# Nanobody edits against an Actinomycetes YCII-related domain-containing protein

Target sequence: MEFALLVFGQETDWDRMTPQEREERFTANRAYGRAMTEAGVRIVYGARLARPACAEHEERAGEGVREVGGLWIIDVPSEEEALSWARAMPLSDSGRVEVRRCDGPPRDRESARPPA

Starting nanobody, numbered sequentially along its chain: QVQLVESGGGSVQAGGSLRLSCAASGTTSNIVRMGWFRQAPGKEREGVAALYIVIRGTYYADSVKGRFTVSLDNAKNTVYLQMNSLKPEDTALYYCAAKVPRTTGGVVRLWGIYWGQGTQVTVSA

The two are predicted to dock like this:
Amino acid sequence: MEFALLVFGQETDWDRMTPQEREERFTANRAYGRAMTEAGVRIVYGARLARPACAEHEERAGEGVREVGGLWIIDVPSEEEALSWARAMPLSDSGRVEVRRCDGPPRDRESARPPA
Amino acid sequence: QVQLVESGGGSVQAGGSLRLSCAASGTTSNIVRMGWFRQAPGKEREGVAALYIVIRGTYYADSVKGRFTVSLDNAKNTVYLQMNSLKPEDTALYYCAAKVPRTTGGVVRLWGIYWGQGTQVTVSA
């Protein structure tokens, strides 16, 4: 089953980060992806998302950042396994992950065999 | 329940080294981040170092980067803090902390925190 891991609140000011700070963030993301693939998880897609132009008014005290900042789509046998990977993510204290099952036709990325 | 026991504190001259240990026991499978905090007399408690368990990612306060190293012995559920080039400013009560996640309605956040009792580090000039 394919699940989306929607990542919020990991960074608040990407444009002010030094190149070294950005590289550390990329290194943590690559390590997370490697841990999943070494465990046999198929990563369907992963990306950091650009901030929307109007994001400066979206955050409120106690509610956290509303804009998704990154996502993973992973193929795991169950929601509990998707949640287990969400729990393992290197979150900051302000970060969160929302786990959502992909609710659509299965994607056939590498299979050529049609259903019976 | 998670219990944390620190050890390895003591007195050392400036420029010296100490190694702190934090042994975790109980239901340790839920721990996703372990770290070290410190509090000097009359100051607020501050984060020193953190380690994310699955990716083994490490993070440090700017004041200790290059001098302190956090590491994990997964077989013993023990986190270490190697402190080198110690300064009088590093004098504090050092606490081990463990963070566990909370999952509510398909959303995961860091939530619960467990604390050890602390171990004293004193660095003399």
């Amino acid at each position: 089953m394919e699940f989306a891991l929607l990542v919020f609140g990991q960074e608040t000011d990407w444009d002010r980060m030094t190149p070294q700070e950005r590289e550390e963030r990329f290194t943590a993301n690559r390590a997370y992806g490697r841990a999943m693939t070494e465990a046999g998880v198929r990563i369907v897609y992963g990306a950091r998302l650009a901030r929307p132009a109007c994001a400066e008014h979206e955050e409120r005290a106690g509610e956290g950042v509303r804009e998704v900042g990154g996502l993973w789509i992973i193929d795991v046998p169950s929601e509990e396994e998707a949640l287990s990977w969400a729990r393992a993510m290197p979150l900051s204290d302000s970060g969160r992950v929302e786990v959502r099952r992909c609710d659509g036709p299965p994607r056939d990325r590498e299979s050529a065999r049609p259903p019976a | 329940q998670v219990q944390l026991v620190e050890s390895g504190g003591g007195s050392v001259q400036a420029g010296g080294s100490l190694r702190l240990s934090c042994a975790a026991s109980g239901t340790t499978s839920n721990i996703v981040r372990m770290g070290w905090f410190r509090q000097a007399p009359g100051k607020e408690r501050e984060g020193v170092a953190a380690l994310y368990i699955v990716i083994r990612g490490t993070y440090y306060a700017d004041s200790v980067k290059g001098r302190f190293t956090v590491s994990l012995d997964n077989a013993k559920n023990t986190v270490y803090l190697q402190m080198n080039s110690l300064k009088p400013e590093d004098t504090a009560l050092y606490y081990c902390a463990a963070k566990v996640p909370r999952t509510t309605g398909g959303v995961v956040r860091l939530w619960g925190i467990y604390w050890g009792q602390g171990t004293q580090v004193t660095v003399s000039a």

All structures and binding outcomes here come from computation, not from experiment.

## Contacts from CDR3 and CDR1

What does leucine do in place of Gly106, a CDR3 residue whose backbone hydrogen-bonds to target Val99?

Result: The edit is predicted to be neutral, so the starting design stays the baseline. Leucine keeps the bond and packs against target Glu79, Leu83 and Val99. Binder Thr103 loses its contact with Leu83, which may cancel the gain.

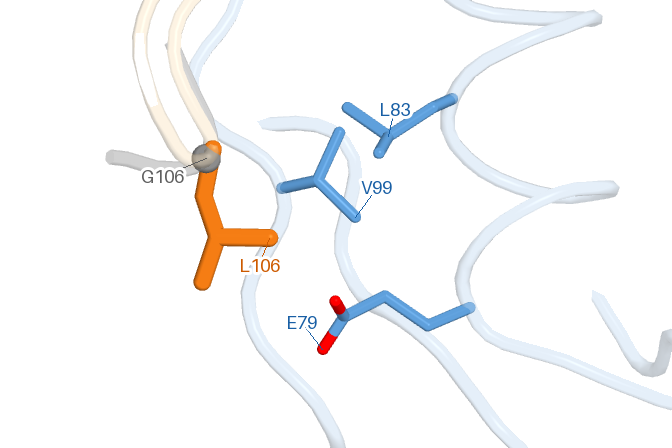
Leucine (orange) in place of Gly106 (gray), with target Glu79, Leu83 and Val99 (blue). The close-ups each come from a single predicted structure, whose polar contacts are dashed; the text goes by what most predictions agree on, which may be fewer bonds.

How does isoleucine fare in place of Val32, which grazes target Arg87 from CDR1?

Result: This mutant scores far below the baseline. No reliable bound structure emerges, and valine's faint contact does not explain why one extra carbon matters so much.

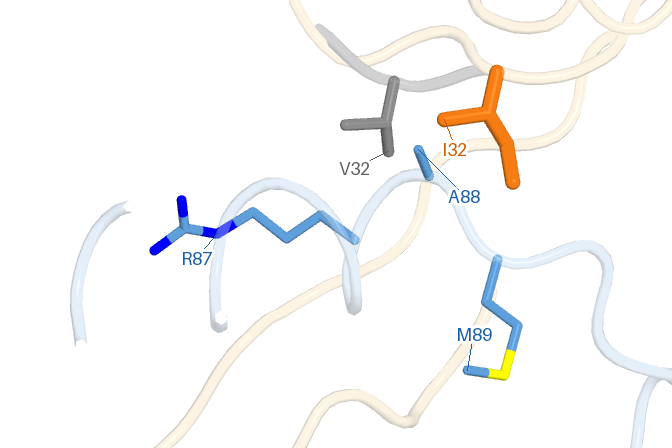
Isoleucine in place of Val32, with target Arg87, Ala88 and Met89.

What about serine in place of CDR3's Lys99, which forms a salt bridge with target Asp93?

Result: The edit is computed to be favorable and enters the baseline. Serine makes no lasting target contact, so the gain has no clear cause. The bridge may barely repay the cost of stripping water from its charges.

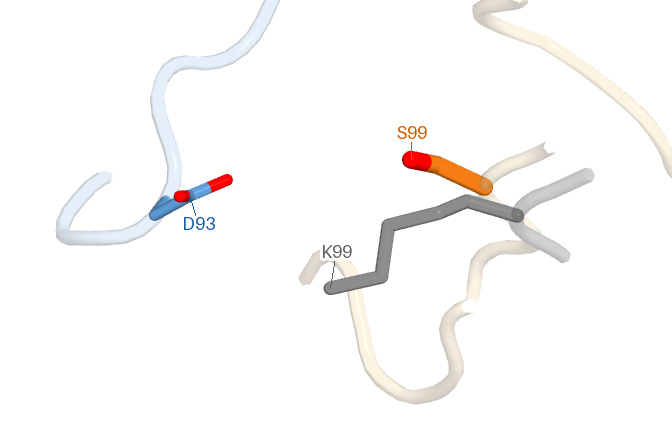
Serine in place of Lys99, with target Asp93.

## Along the CDR3 loop

What happens with valine in place of Leu110, which rests against target Leu91?

Result: The mutant scores well below the baseline. Valine still reaches Leu91, but binder Tyr52 loses both its packing and its hydrogen bond there. In this setting, the shorter side chain seems to unsettle a shared contact.

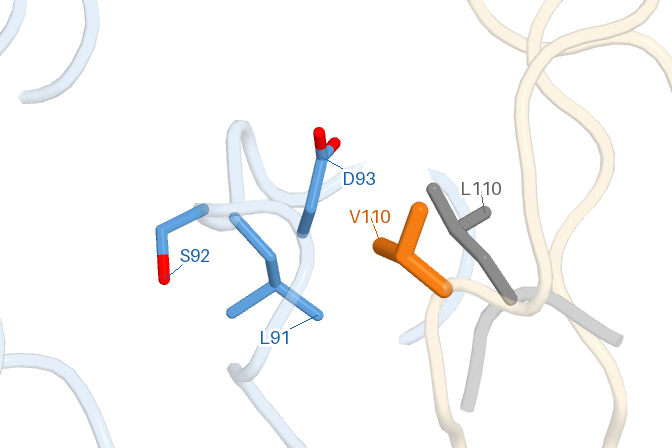
Valine in place of Leu110, with target Leu91, Ser92 and Asp93.

How does lysine do in place of Thr103, which lightly brushes target Leu83 and Arg87?

Result: It is predicted to be strongly deleterious. The model cannot place this mutant with confidence, perhaps because a positive charge is unwelcome near Arg87.

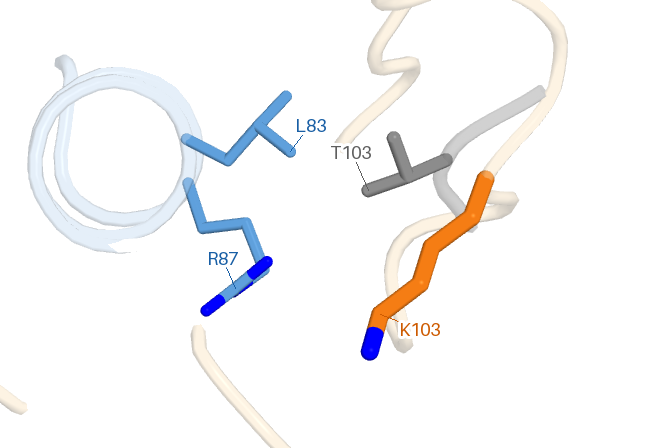
Lysine in place of Thr103, with target Leu83 and Arg87.

What follows from glycine in place of Pro101, whose ring lies against target Arg87?

Result: The edit is computed to be highly unfavorable. Glycine keeps no stable target contact, and its flexibility may also loosen the loop.

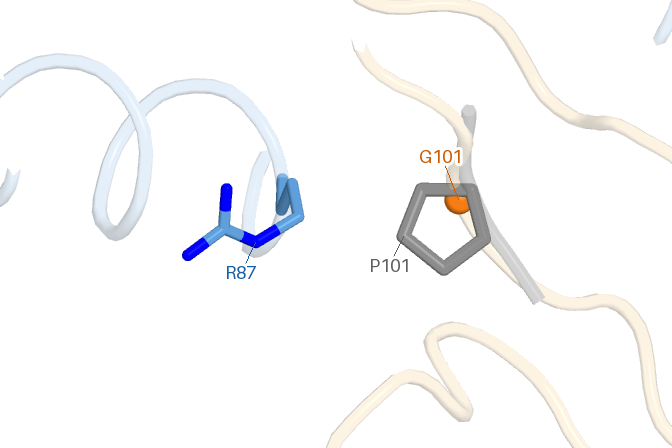
Glycine in place of Pro101, with target Arg87.

What about methionine in place of Val108, which packs against target Ala86 and Arg87 and pairs its backbone with Val97?

Result: This mutant scores far below the baseline. Methionine keeps the backbone bond and packs on Val97, but the nanobody shifts: its Arg33 and Tyr52 leave target Asp93 and Leu91 for Glu24. The longer side chain probably fits poorly where valine sat.

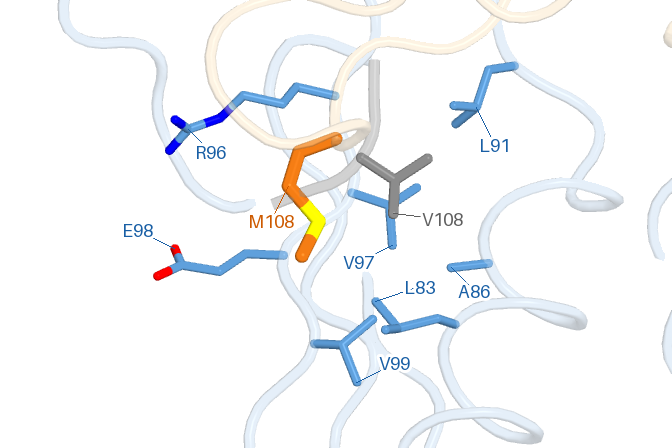
Methionine in place of Val108, with target Ala86, Val97 and their neighbors.

And tryptophan in place of Val108, at the same contact with target Ala86, Arg87 and Val97?

Result: The predicted effect is severely deleterious, with no dependable binding pose. Together with methionine, this suggests little room for anything larger than valine.

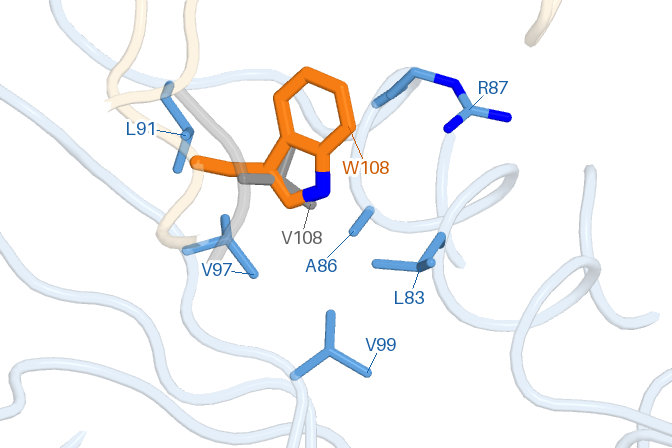
Tryptophan in place of Val108, with target Ala86, Arg87, Val97 and their neighbors.

How does valine fare in place of Pro101, against target Arg87?

Result: It scores below the baseline. The Arg87 contact survives, and binder Ile55, Tyr59 and Leu110 gain contacts with target Ala35, Ala28 and Asp93, respectively. However, binder Tyr52 lets go of target Leu91, and valine's side chain cannot replace that hydrogen bond.

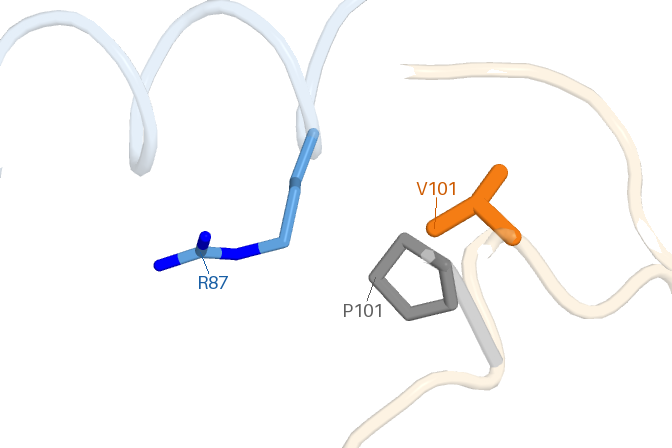
Valine in place of Pro101, with target Arg87.

What does tyrosine do in place of Pro101, at that same Arg87 contact?

Result: The edit is predicted to be beneficial and is carried forward. Tyrosine packs against target Arg87, Met89 and Leu91 and hydrogen-bonds to the backbone of the latter two. Binder Tyr52 trades Leu91 for target Ala28, while binder Arg33 switches its salt bridge from Asp93 to Glu24. Unlike glycine or valine, tyrosine has the reach and the hydroxyl to engage this target loop itself, which likely explains the gain.

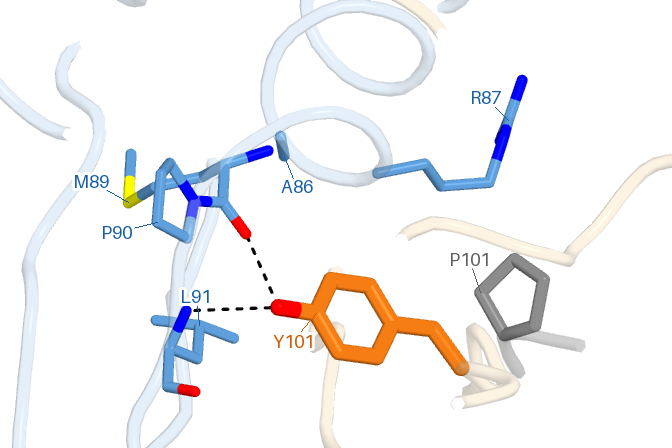
Tyrosine in place of Pro101, with target Arg87, Met89, Pro90 and Leu91.

## The tyrosines of CDR2

What happens with glutamine in place of Tyr59, which leans on target Glu24?

Result: The mutant scores about level with the baseline and is not kept. Glutamine only skims Glu24, binder Arg33 loses its bridge to that residue, and binder Tyr52 leaves target Ala28. These contacts apparently contribute little here.

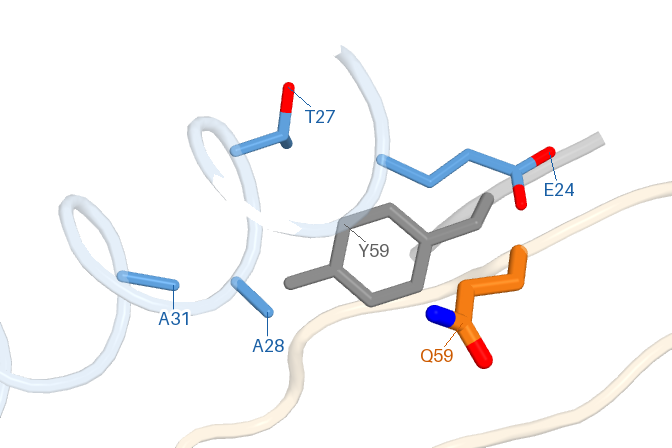
Glutamine in place of Tyr59, with target Glu24, Thr27, Ala28 and Ala31.

What about serine in place of Tyr52, whose ring meets target Ala28 and Pro90?

Result: This is computed to be very unfavorable. Serine just grazes target Ala88, and binder Val32, Arg33 and Ile55 lose contacts with target Ala88, Glu24 and Ala31, respectively. The ring probably fills the space between the target's helix and loop, supporting its neighbors.

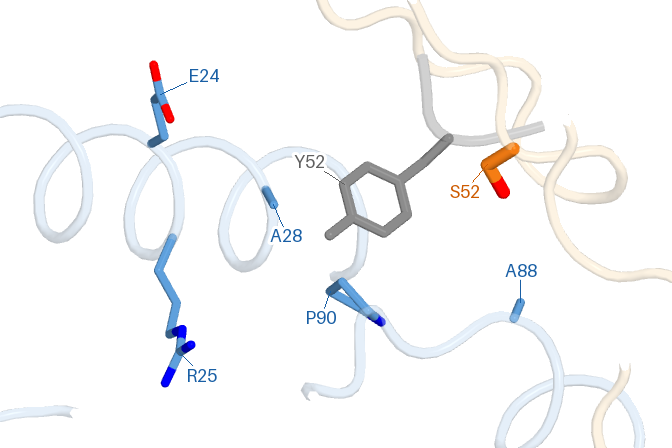
Serine in place of Tyr52, with target Glu24, Ala28, Ala88 and Pro90.

## Around CDR3 and CDR1

How does arginine do in place of Thr103, which is in faint contact with target Leu83 and Arg87?

Result: It scores below the baseline. Arginine forms a salt bridge with target Glu80 and packs on Leu83, but sits close to Arg87. As with lysine, charge repulsion is a plausible cause.

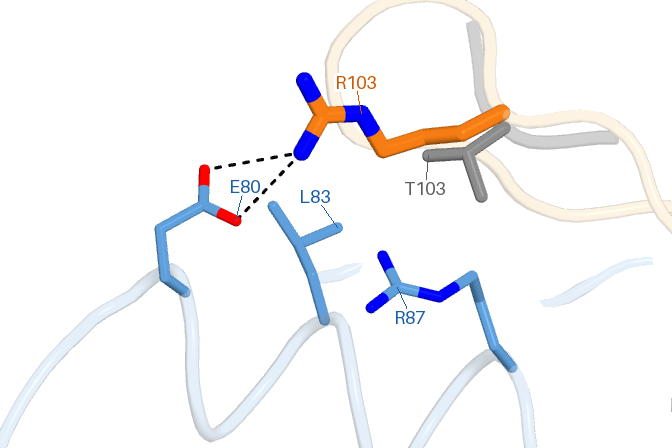
Arginine in place of Thr103, with target Glu80, Leu83 and Arg87.

With binder Ser99 and Tyr101 present, what does leucine do in place of Gly106, still backbone-bonded to target Val99?

Result: The mutant scores above the baseline and replaces it. Leucine again keeps the bond and covers target Glu79, Leu83 and Val99, this time costing no contact elsewhere. That may let the added hydrophobic packing count.

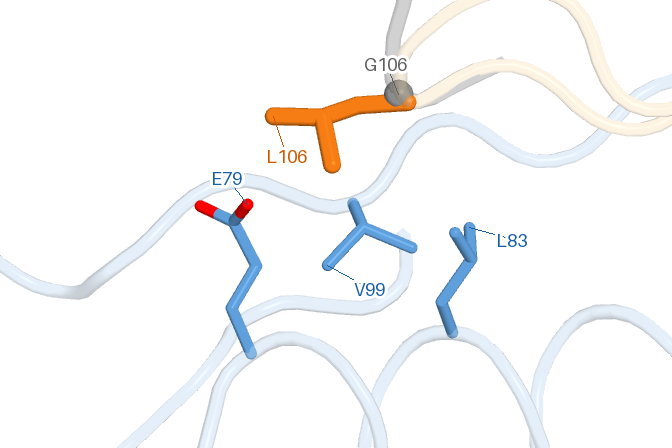
Leucine in place of Gly106, with target Glu79, Leu83 and Val99.

What about lysine in place of Ser99, which has no lasting hold on the target?

Result: The reversal is predicted to be neutral, and serine stays. The salt bridge to target Asp93 returns, again with no apparent benefit.

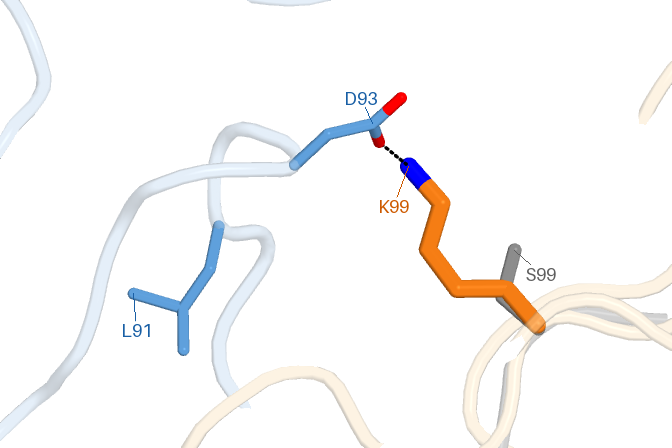
Lysine in place of Ser99, with target Leu91 and Asp93.

What happens with aspartate in place of Asn30, a CDR1 residue without a stable target contact?

Result: The computed effect is neutral, leaving the baseline unchanged. Aspartate also stays clear of the target, so its charge probably has little to act on.

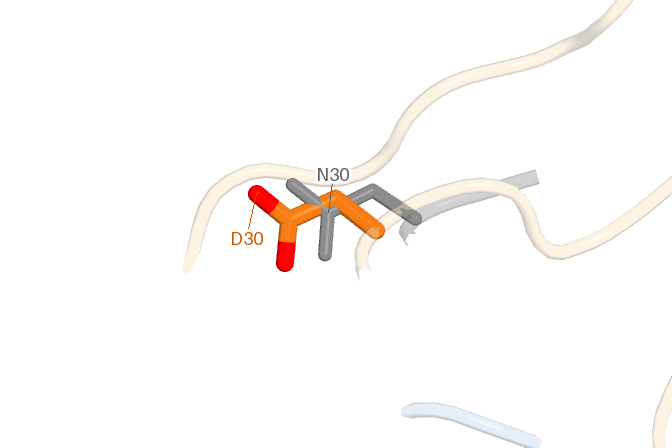
Aspartate in place of Asn30, with no target residue near enough to draw.

How does valine fare in place of Leu110, which now rests on target Asp93?

Result: The edit is predicted to be beneficial and joins the baseline. Valine packs against target Leu91 and Asp93 and adds a backbone hydrogen bond to Gly95. Binder Ile113 gains target Asp93 and binder Tyr52 packs on Glu24, though binder Val32 leaves Ala88. The contrast with the earlier attempt may arise because Tyr101 now holds Leu91, leaving Tyr52 no bond there to lose.

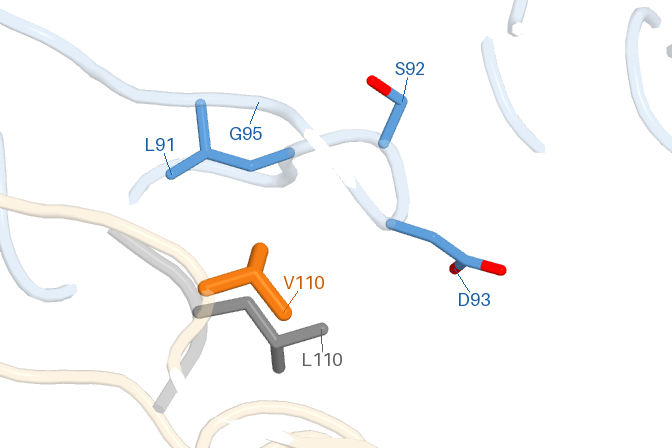
Valine in place of Leu110, with target Leu91, Ser92, Asp93 and Gly95.

## CDR2 against the target helix

What does serine do in place of Ile55, which nestles among target Ala31, Tyr32, Ala35 and Pro90?

Result: The edit is computed to be unfavorable. Serine retains only Ala31. Binder Val32 regains target Ala88, but binder Tyr52 and Tyr59 lose hydrogen bonds to target Glu24 and Gln20, respectively. A small polar group likely leaves this hydrophobic patch underfilled.

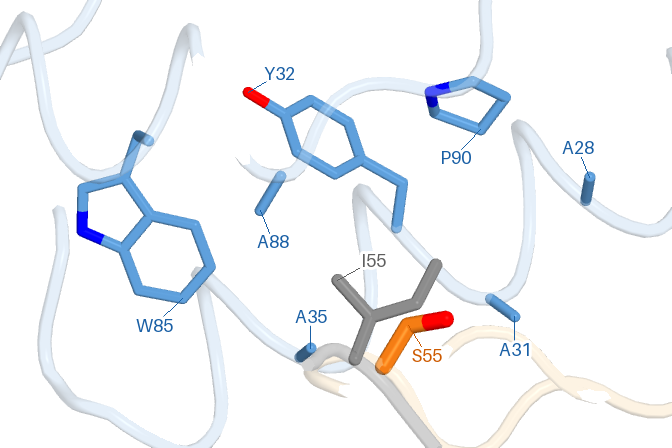
Serine in place of Ile55, with target Ala31, Tyr32, Ala35 and Pro90.

## The interface as a whole

The best design carries Ser99, Tyr101, Leu106 and Val110. It scores far above the starting nanobody, and its predicted interface is confident.

Final sequence: QVQLVESGGGSVQAGGSLRLSCAASGTTSNIVRMGWFRQAPGKEREGVAALYIVIRGTYYADSVKGRFTVSLDNAKNTVYLQMNSLKPEDTALYYCAASVYRTTGLVVRVWGIYWGQGTQVTVSA

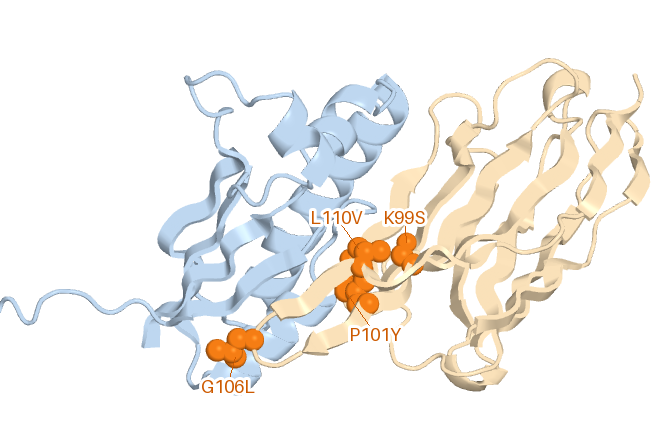
The final complex, with the target pale blue, the binder pale orange and the changed side chains as orange spheres.

The predictions favor a CDR3 that runs alongside the target's strand, with binder residues 106, 108 and 110 making backbone hydrogen bonds to target Val99, Val97 and Gly95. Position 108 prefers a compact valine. Leucine at 106 and valine at 110 are favored only in the later baselines, so their value depends on the surrounding residues.

The models also favor tyrosine at binder position 101, engaging target Arg87, Met89 and Leu91. In CDR2, they prefer a tyrosine ring at 52 and a hydrophobic isoleucine at 55, both spanning from the target's helix to its Pro90. Binder positions 30 and 59 appear more tolerant, and a salt bridge from 99 brings no predicted advantage.

The changes they disfavor in the binder are positive charge at 103, extra bulk at 32 or 108, glycine or valine at 101, and small polar residues at 52 or 55.